# Minibinder variants against the Archaeoglobus fulgidus BUD32 homolog

The target is the probable serine/threonine-protein kinase BUD32 homolog from Archaeoglobus fulgidus.

Target sequence: MKVYLGGEAEVKILENVVVKTRIPKRYRIKELDRELRLRRTKMEAKIISAARRAGVPTPIVLDVEEDTIVMERIYGEAVKDVMSKDVSREVGRMAAKLHRAGIIHGDITPMNLILSNSRIYFVDFGLAFFDNKVEPMGVDVHVYFESLKASFENWERLRDAFIEGYLAEGGSEEVIERAKEIEERGRYVERVSMG

Starting binder sequence: LNLTPEEKKELIKEMLTPEGVKMQQELDRLVELYRRYKKEGDEEAGRLFEFFLKGFKEGLKKMPEKVREVMEDELRKGMEEVD

Modelled complex:
């Protein structure tokens, strides 16, 4: 049994399951915090299942109780450790499937992706939400590009492969254009235009 | 900061609208990005923090004044806990 304690949740990795329990936030009113954790836990489970129905590999949700999700353990290699143009192209295809289903992941990074049996599993939907607007999709793509830049010298080739896969799977060119605009403006983009 | 039971109930109701829930999620993202930057030296988290902070501030302008004040306080407290 391996236990990971992040800022968002405690994650217990067992032989066949992962148990994720959201951590109370001390900076919030206790009653509000509890209600948010319960709502977010249910929403996260819904989104994991919706992504899977849209053809994106995700863990099977086995149980949802209050602030806890029990899900399938995915055995494989973190994409950060096995990144290639082919892998990044496939991440792009899967991101397009998410966006076409109205799902914003919120944290698409190589650390949240597992290559298992030739499929890219998306894990950790803790920041995910439903939205079908271009701007949040562009932000989702921007987060991935920033993570590539942080981790890989050849990030531009990996970015281009992602774009190829994203567009090939029916992702919107407008979304890619928006992500590029965010990159060109550097680190500061007004979120009002995203609403 | 020191709310009557009635004020607390009303505030929680305002915080649990779809807009309020989204803003609370963005606040949690900001605190986590700040933690990664300060504690793990993750410079990309710092860039993303500043990116998401601008949007958060714009979203706060659309919230009732009391909600905005509380969320500003929550963010300050969350960052202080990291520091």

Every structure and binding outcome described here comes from computation, not experiment.

1. The mutant L27→M, D28→E is a poorer predicted binder than the starting design, which remains the reference. In binder helix 2, D28 forms salt bridges with target R28 and R40 and a hydrogen bond to target Y27. The longer glutamate keeps only the R28 bridge, while methionine loses most of leucine's packing against Y27. Aspartate may fit the arginine pair better, but either replacement could be responsible.

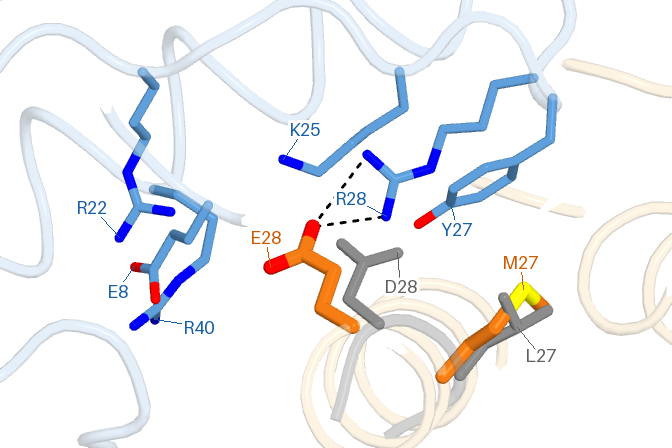
Binder L27→M and D28→E near target Y27, R28 and R40, with old side chains gray, new ones orange and target residues blue. Dashes in these pictures mark polar contacts in a single prediction; the discussion ignores those that don't recur across predictions.

2. E32→L, in helix 2, leaves predicted binding about the same. Glutamate grazes target G7; after a shift in pose, leucine only brushes target E8, D107 and L127, probably burying too little surface to matter.

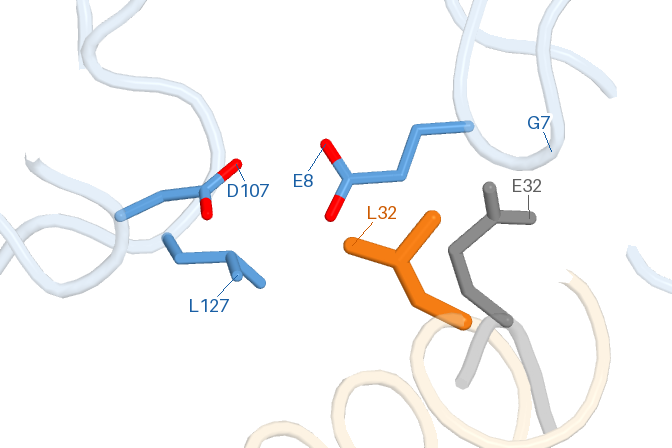
Binder E32→L with target G7, E8, D107 and L127.

3. For G78→M, in helix 4, the predicted effect is neutral. Methionine lies against target Y27, which glycine hardly reaches. However, the pose shifts and backbone hydrogen bonds to target R39 and R40 disappear, possibly offsetting the added packing.

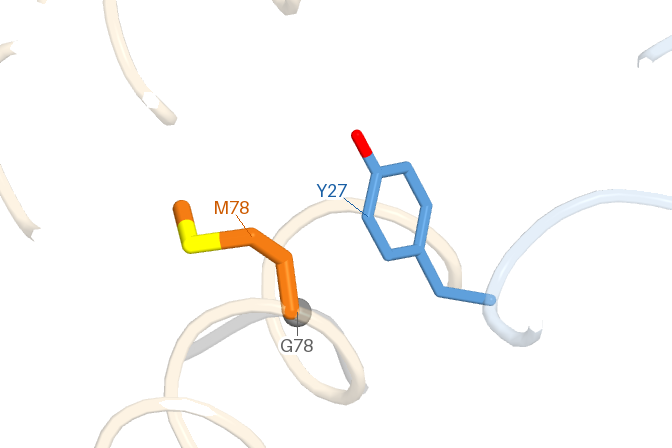
Binder G78→M beside target Y27.

4. Combining Q24→Y, R29→M and E32→L in helix 2 brings no clear predicted change. Tyrosine rests against target R28, L32 and L36, methionine against L127, and leucine against E8 and L127. Hydrogen bonds to target R28, R40 and G106 are lost, suggesting an even trade of polar contacts for packing.

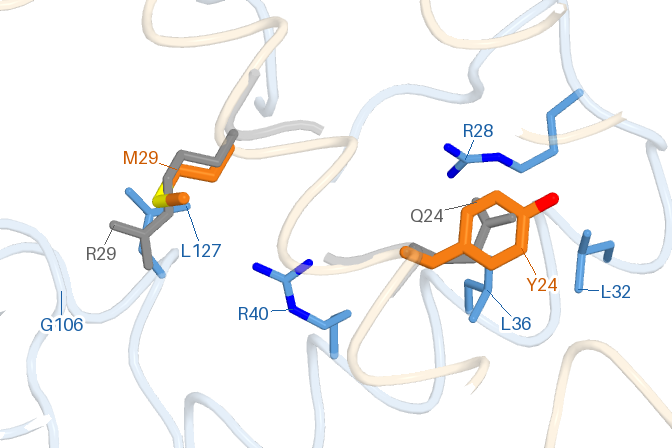
Binder Q24→Y and R29→M with target R28, L36, G106 and L127.

5. The helix 2 mutant Q24→E, Q25→H is expected to bind much like the reference. Glutamate turns the hydrogen bond with target R28 into a salt bridge. Histidine keeps the bond to the backbone of target L127 and also reaches F129, so both residues largely preserve the roles of the glutamines.

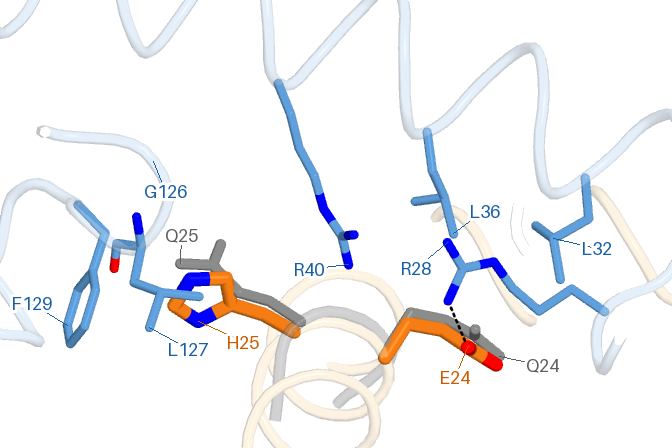
Binder Q24→E and Q25→H with target R28, L127 and F129.

6. M15→S with E44→G gives a predicted gain, and this mutant becomes the reference. In helix 1, serine still contacts target L32. In helix 3, glycine gives up packing on target A150 but removes a negative charge close to target E146, while binder R47 and L48 add packing on that target helix. Relief of repulsion is a plausible cause, although neither replacement is tested alone.

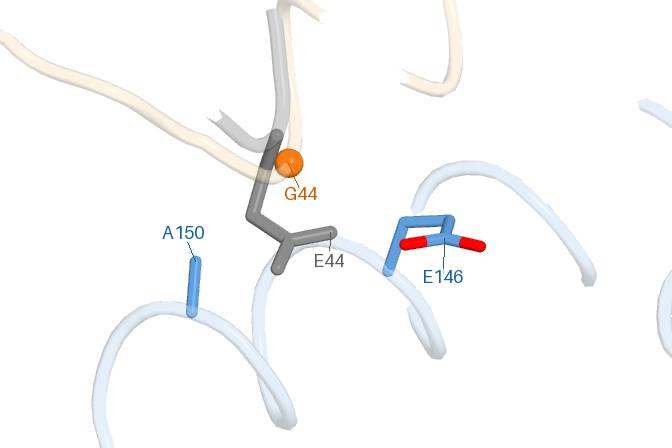
Binder E44→G near target E146 and A150.

7. Together, L16→I, Q24→L and R35→Q are expected to reduce affinity. Binder L16, in helix 1, fits among target L32, E35, L36 and R39; the beta-branched isoleucine loses L36 and the backbone hydrogen bond to R39. In helix 2, leucine cannot make glutamine's hydrogen bond to target R28, and position 35 loses a marginal contact with target G7. A poorer fit at position 16 may contribute, but the effects cannot be separated.

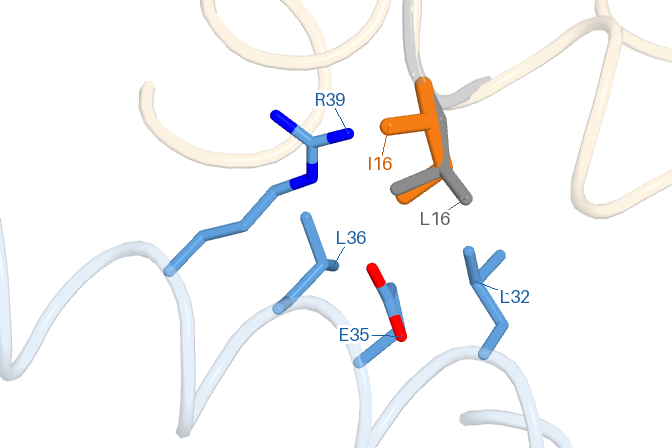
Binder L16→I among target L32, E35, L36 and R39.

8. The predicted effect of Q25→I, L27→W and F51→W is negative. In helix 2, isoleucine adds contact with target F129 and tryptophan with target K25, while W51 in helix 3 retains target V139 and I182. Binder D28, however, loses its salt bridge to target R28 and its hydrogen bond to Y27. The bulky neighboring tryptophan may be disturbing this polar cluster.

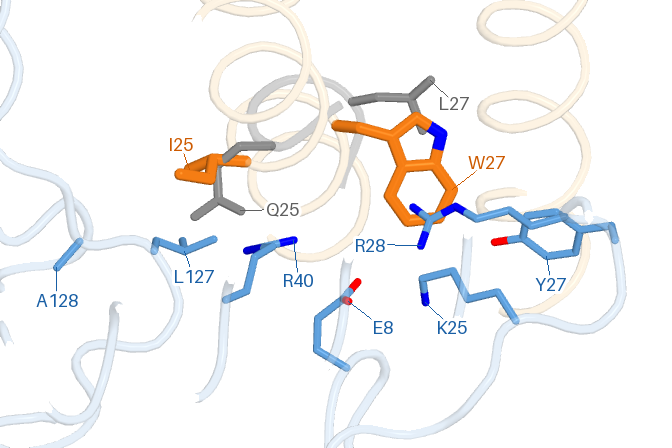
Binder Q25→I and L27→W with target K25, Y27, R28 and L127.

9. D73→E makes little difference to predicted binding. Neither acid holds a lasting contact with the target from this helix 4 position, so the extra methylene presumably has little to act on.

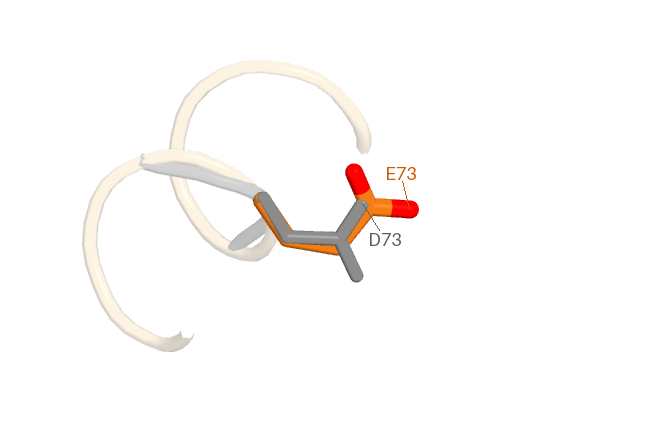
Binder D73→E, with no target residue near enough to draw.

10. With V31→F in helix 2, predicted affinity stays level. Phenylalanine contacts target Y27 as valine does, but binder L27 and D28 lose their respective packing and hydrogen bond with that tyrosine. The larger ring seems merely to redistribute contacts.

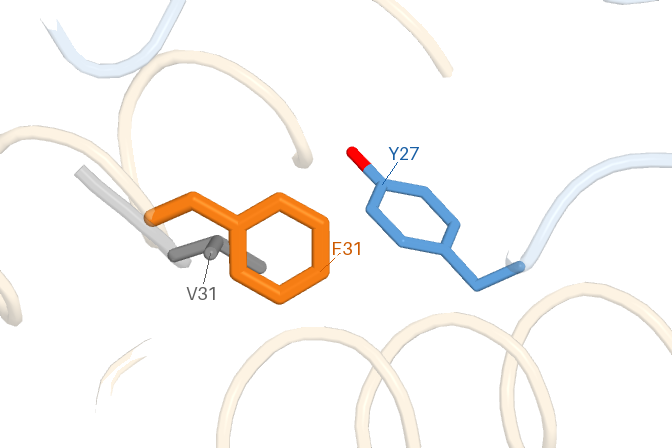
Binder V31→F beside target Y27.

11. L11→V yields a better predicted binder and joins S15 and G44 in the reference. The smaller helix 1 side chain draws back from target I29, and binder I12 gains contact there. This single replacement accounts for the gain, perhaps by letting the helix settle more comfortably against the target loop.

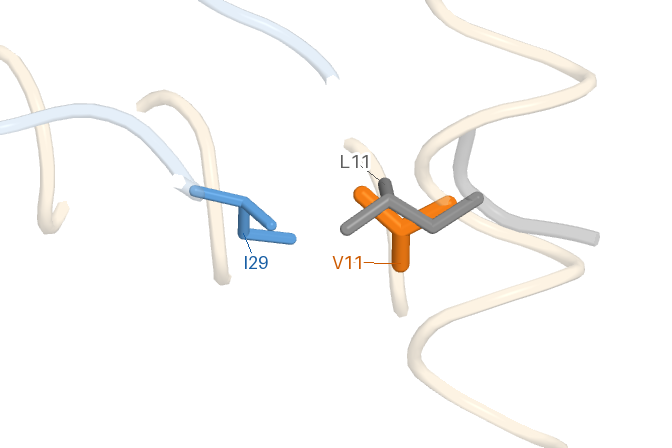
Binder L11→V beside target I29.

12. Q24→M, in helix 2, produces neither a predicted gain nor a loss. Methionine lies along target R28 and L36, giving up the hydrogen bonds to R28 and R40. Binder D28 also loses its bond to target Y27, but binder E74 gains a salt bridge with target R28, which may help compensate.

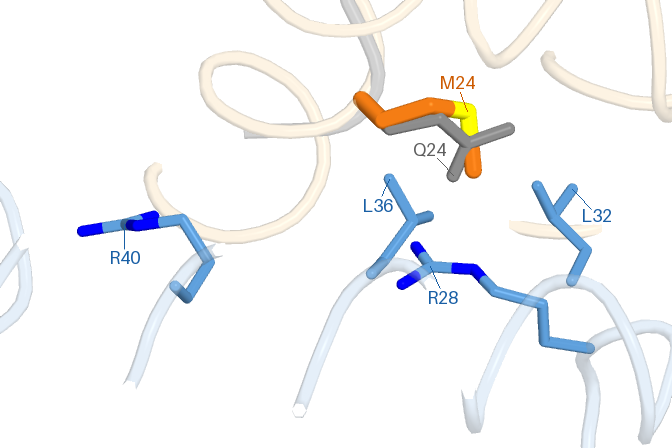
Binder Q24→M with target R28, L32, L36 and R40.

13. The mutant S15→L, K38→Q roughly matches the reference in predicted binding. Leucine in helix 1 contacts target L32, as serine and methionine do, and position 38 in helix 2 loses only a faint contact with target G195. This apparent tolerance at position 15 hints that E44→G matters more in mutant 6.

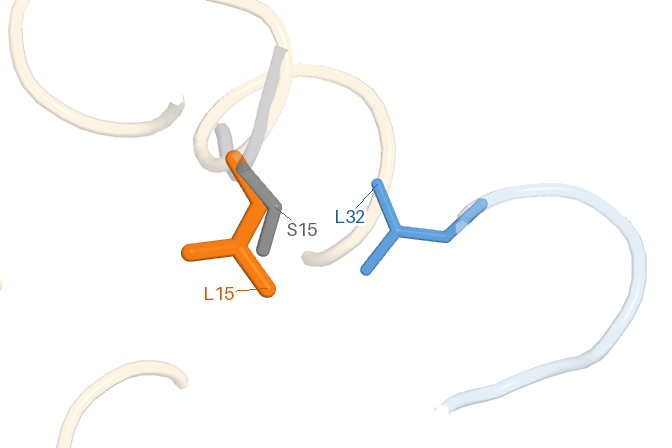
Binder S15→L beside target L32.

14. Pairing Q25→D with F52→Y leaves expected affinity essentially unchanged. In helix 2, aspartate exchanges glutamine's contacts with target L127 for a salt bridge to target R40. In helix 3, the more polar tyrosine keeps target V139 but loses V143. These changes may cancel, or each may be small.

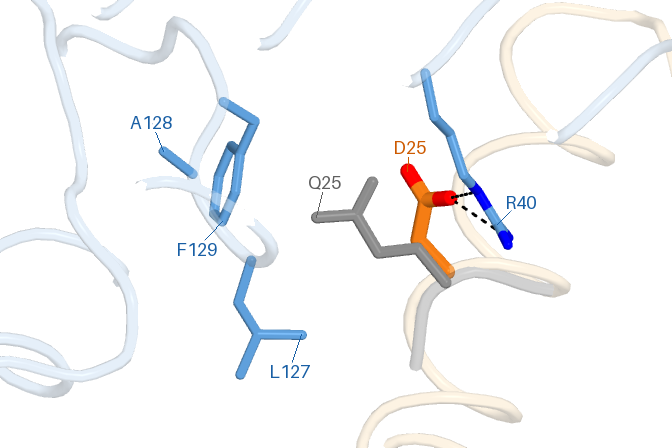
Binder Q25→D with target R40, L127, A128 and F129.

15. A predicted loss follows V11→L with E74→M. Leucine returns to target I29, and binder K8 and I12 lose their contacts with it. Methionine in helix 4 preserves packing on target Y27 and R28 but removes an acid near that arginine. Mutant 11 points to the leucine as a cause, leaving the contribution of E74→M uncertain.

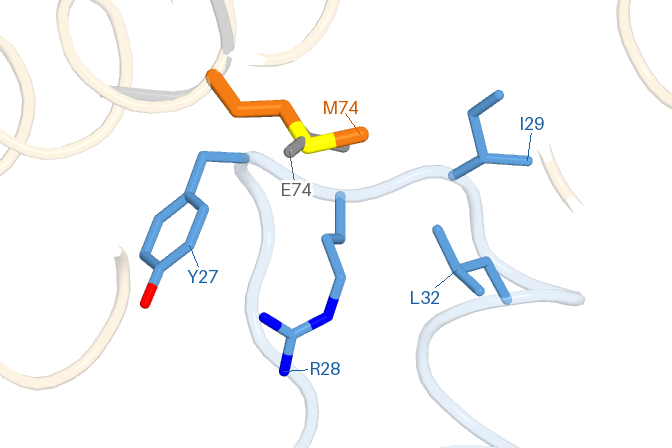
Binder E74→M with target Y27, R28, I29 and L32.

16. K8→E, V21→A and Q24→M together are expected to enhance affinity slightly, and all three enter the reference. In helix 1, glutamate keeps lysine's contact with target I29. In helix 2, alanine only skims target R40, and methionine again trades hydrogen bonds for packing on target R28 and L36. Target Y27 loses contacts with binder L27, D28 and V31 but gains binder E81. Since Q24→M alone is neutral, the other replacements or the combination probably matter, though the contacts do not show how.

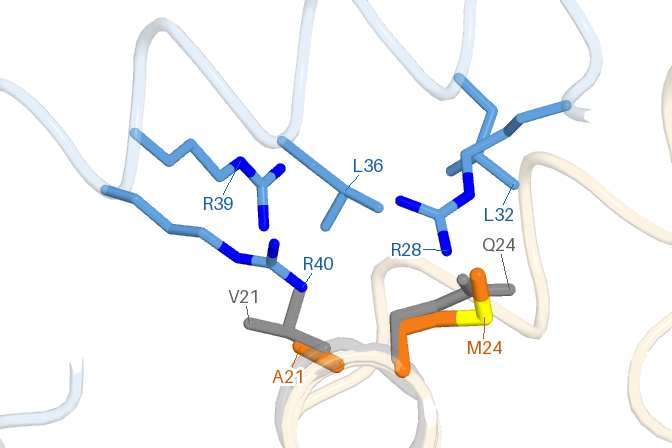
Binder Q24→M and V21→A with target R28, L36, R39 and R40.

Mutant 16 is the best design overall and a far better predicted binder than the start, with a confidently modelled interface. It carries K8→E, L11→V, M15→S, V21→A, Q24→M and E44→G.

Final binder sequence: LNLTPEEEKEVIKESLTPEGAKMMQELDRLVELYRRYKKEGDEGAGRLFEFFLKGFKEGLKKMPEKVREVMEDELRKGMEEVD

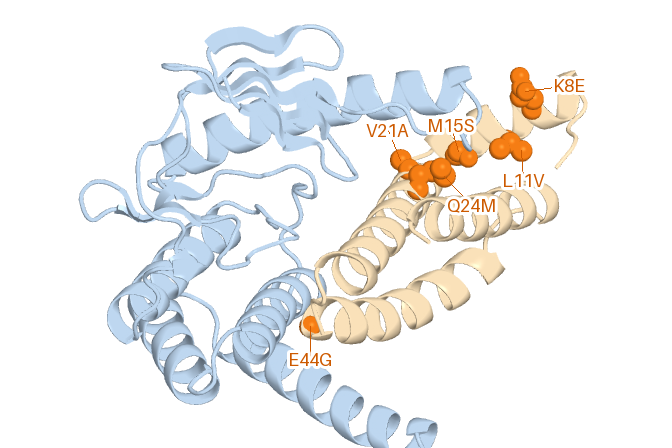
The final complex, with the target pale blue, the binder pale orange and side chains that differ from the start shown as orange spheres.

The predictions favor a binder whose helix 1 brings moderately sized hydrophobic residues to target I29, L32 and L36: valine rather than leucine at position 11, alongside I12 and L16. Helix 2 is best served by an aspartate at 28 bridging target R28 and R40. Both mutants that enlarge or reshape binder L27 and break one of these bridges fare worse, whereas the hydrogen bond to target Y27 appears dispensable. Binder positions 15, 24 and 25 accept several kinds of side chain, with Q25 and R29 covering target L127 in the final model.

In helix 3, the favored design places nonpolar L48, F51 and F52 over target V139, V143 and I182, and meets target E146 with binder R47 and no acid at 44. In helix 4, binder E74 pairs with target R28, while K77 and E81 rest against target Y27. The predictions argue for caution with L16→I, D28→E, E74→M and tryptophan at 27, although each is tested only in combination, and they show no benefit from simply adding hydrophobic surface at binder positions 31, 32 or 78.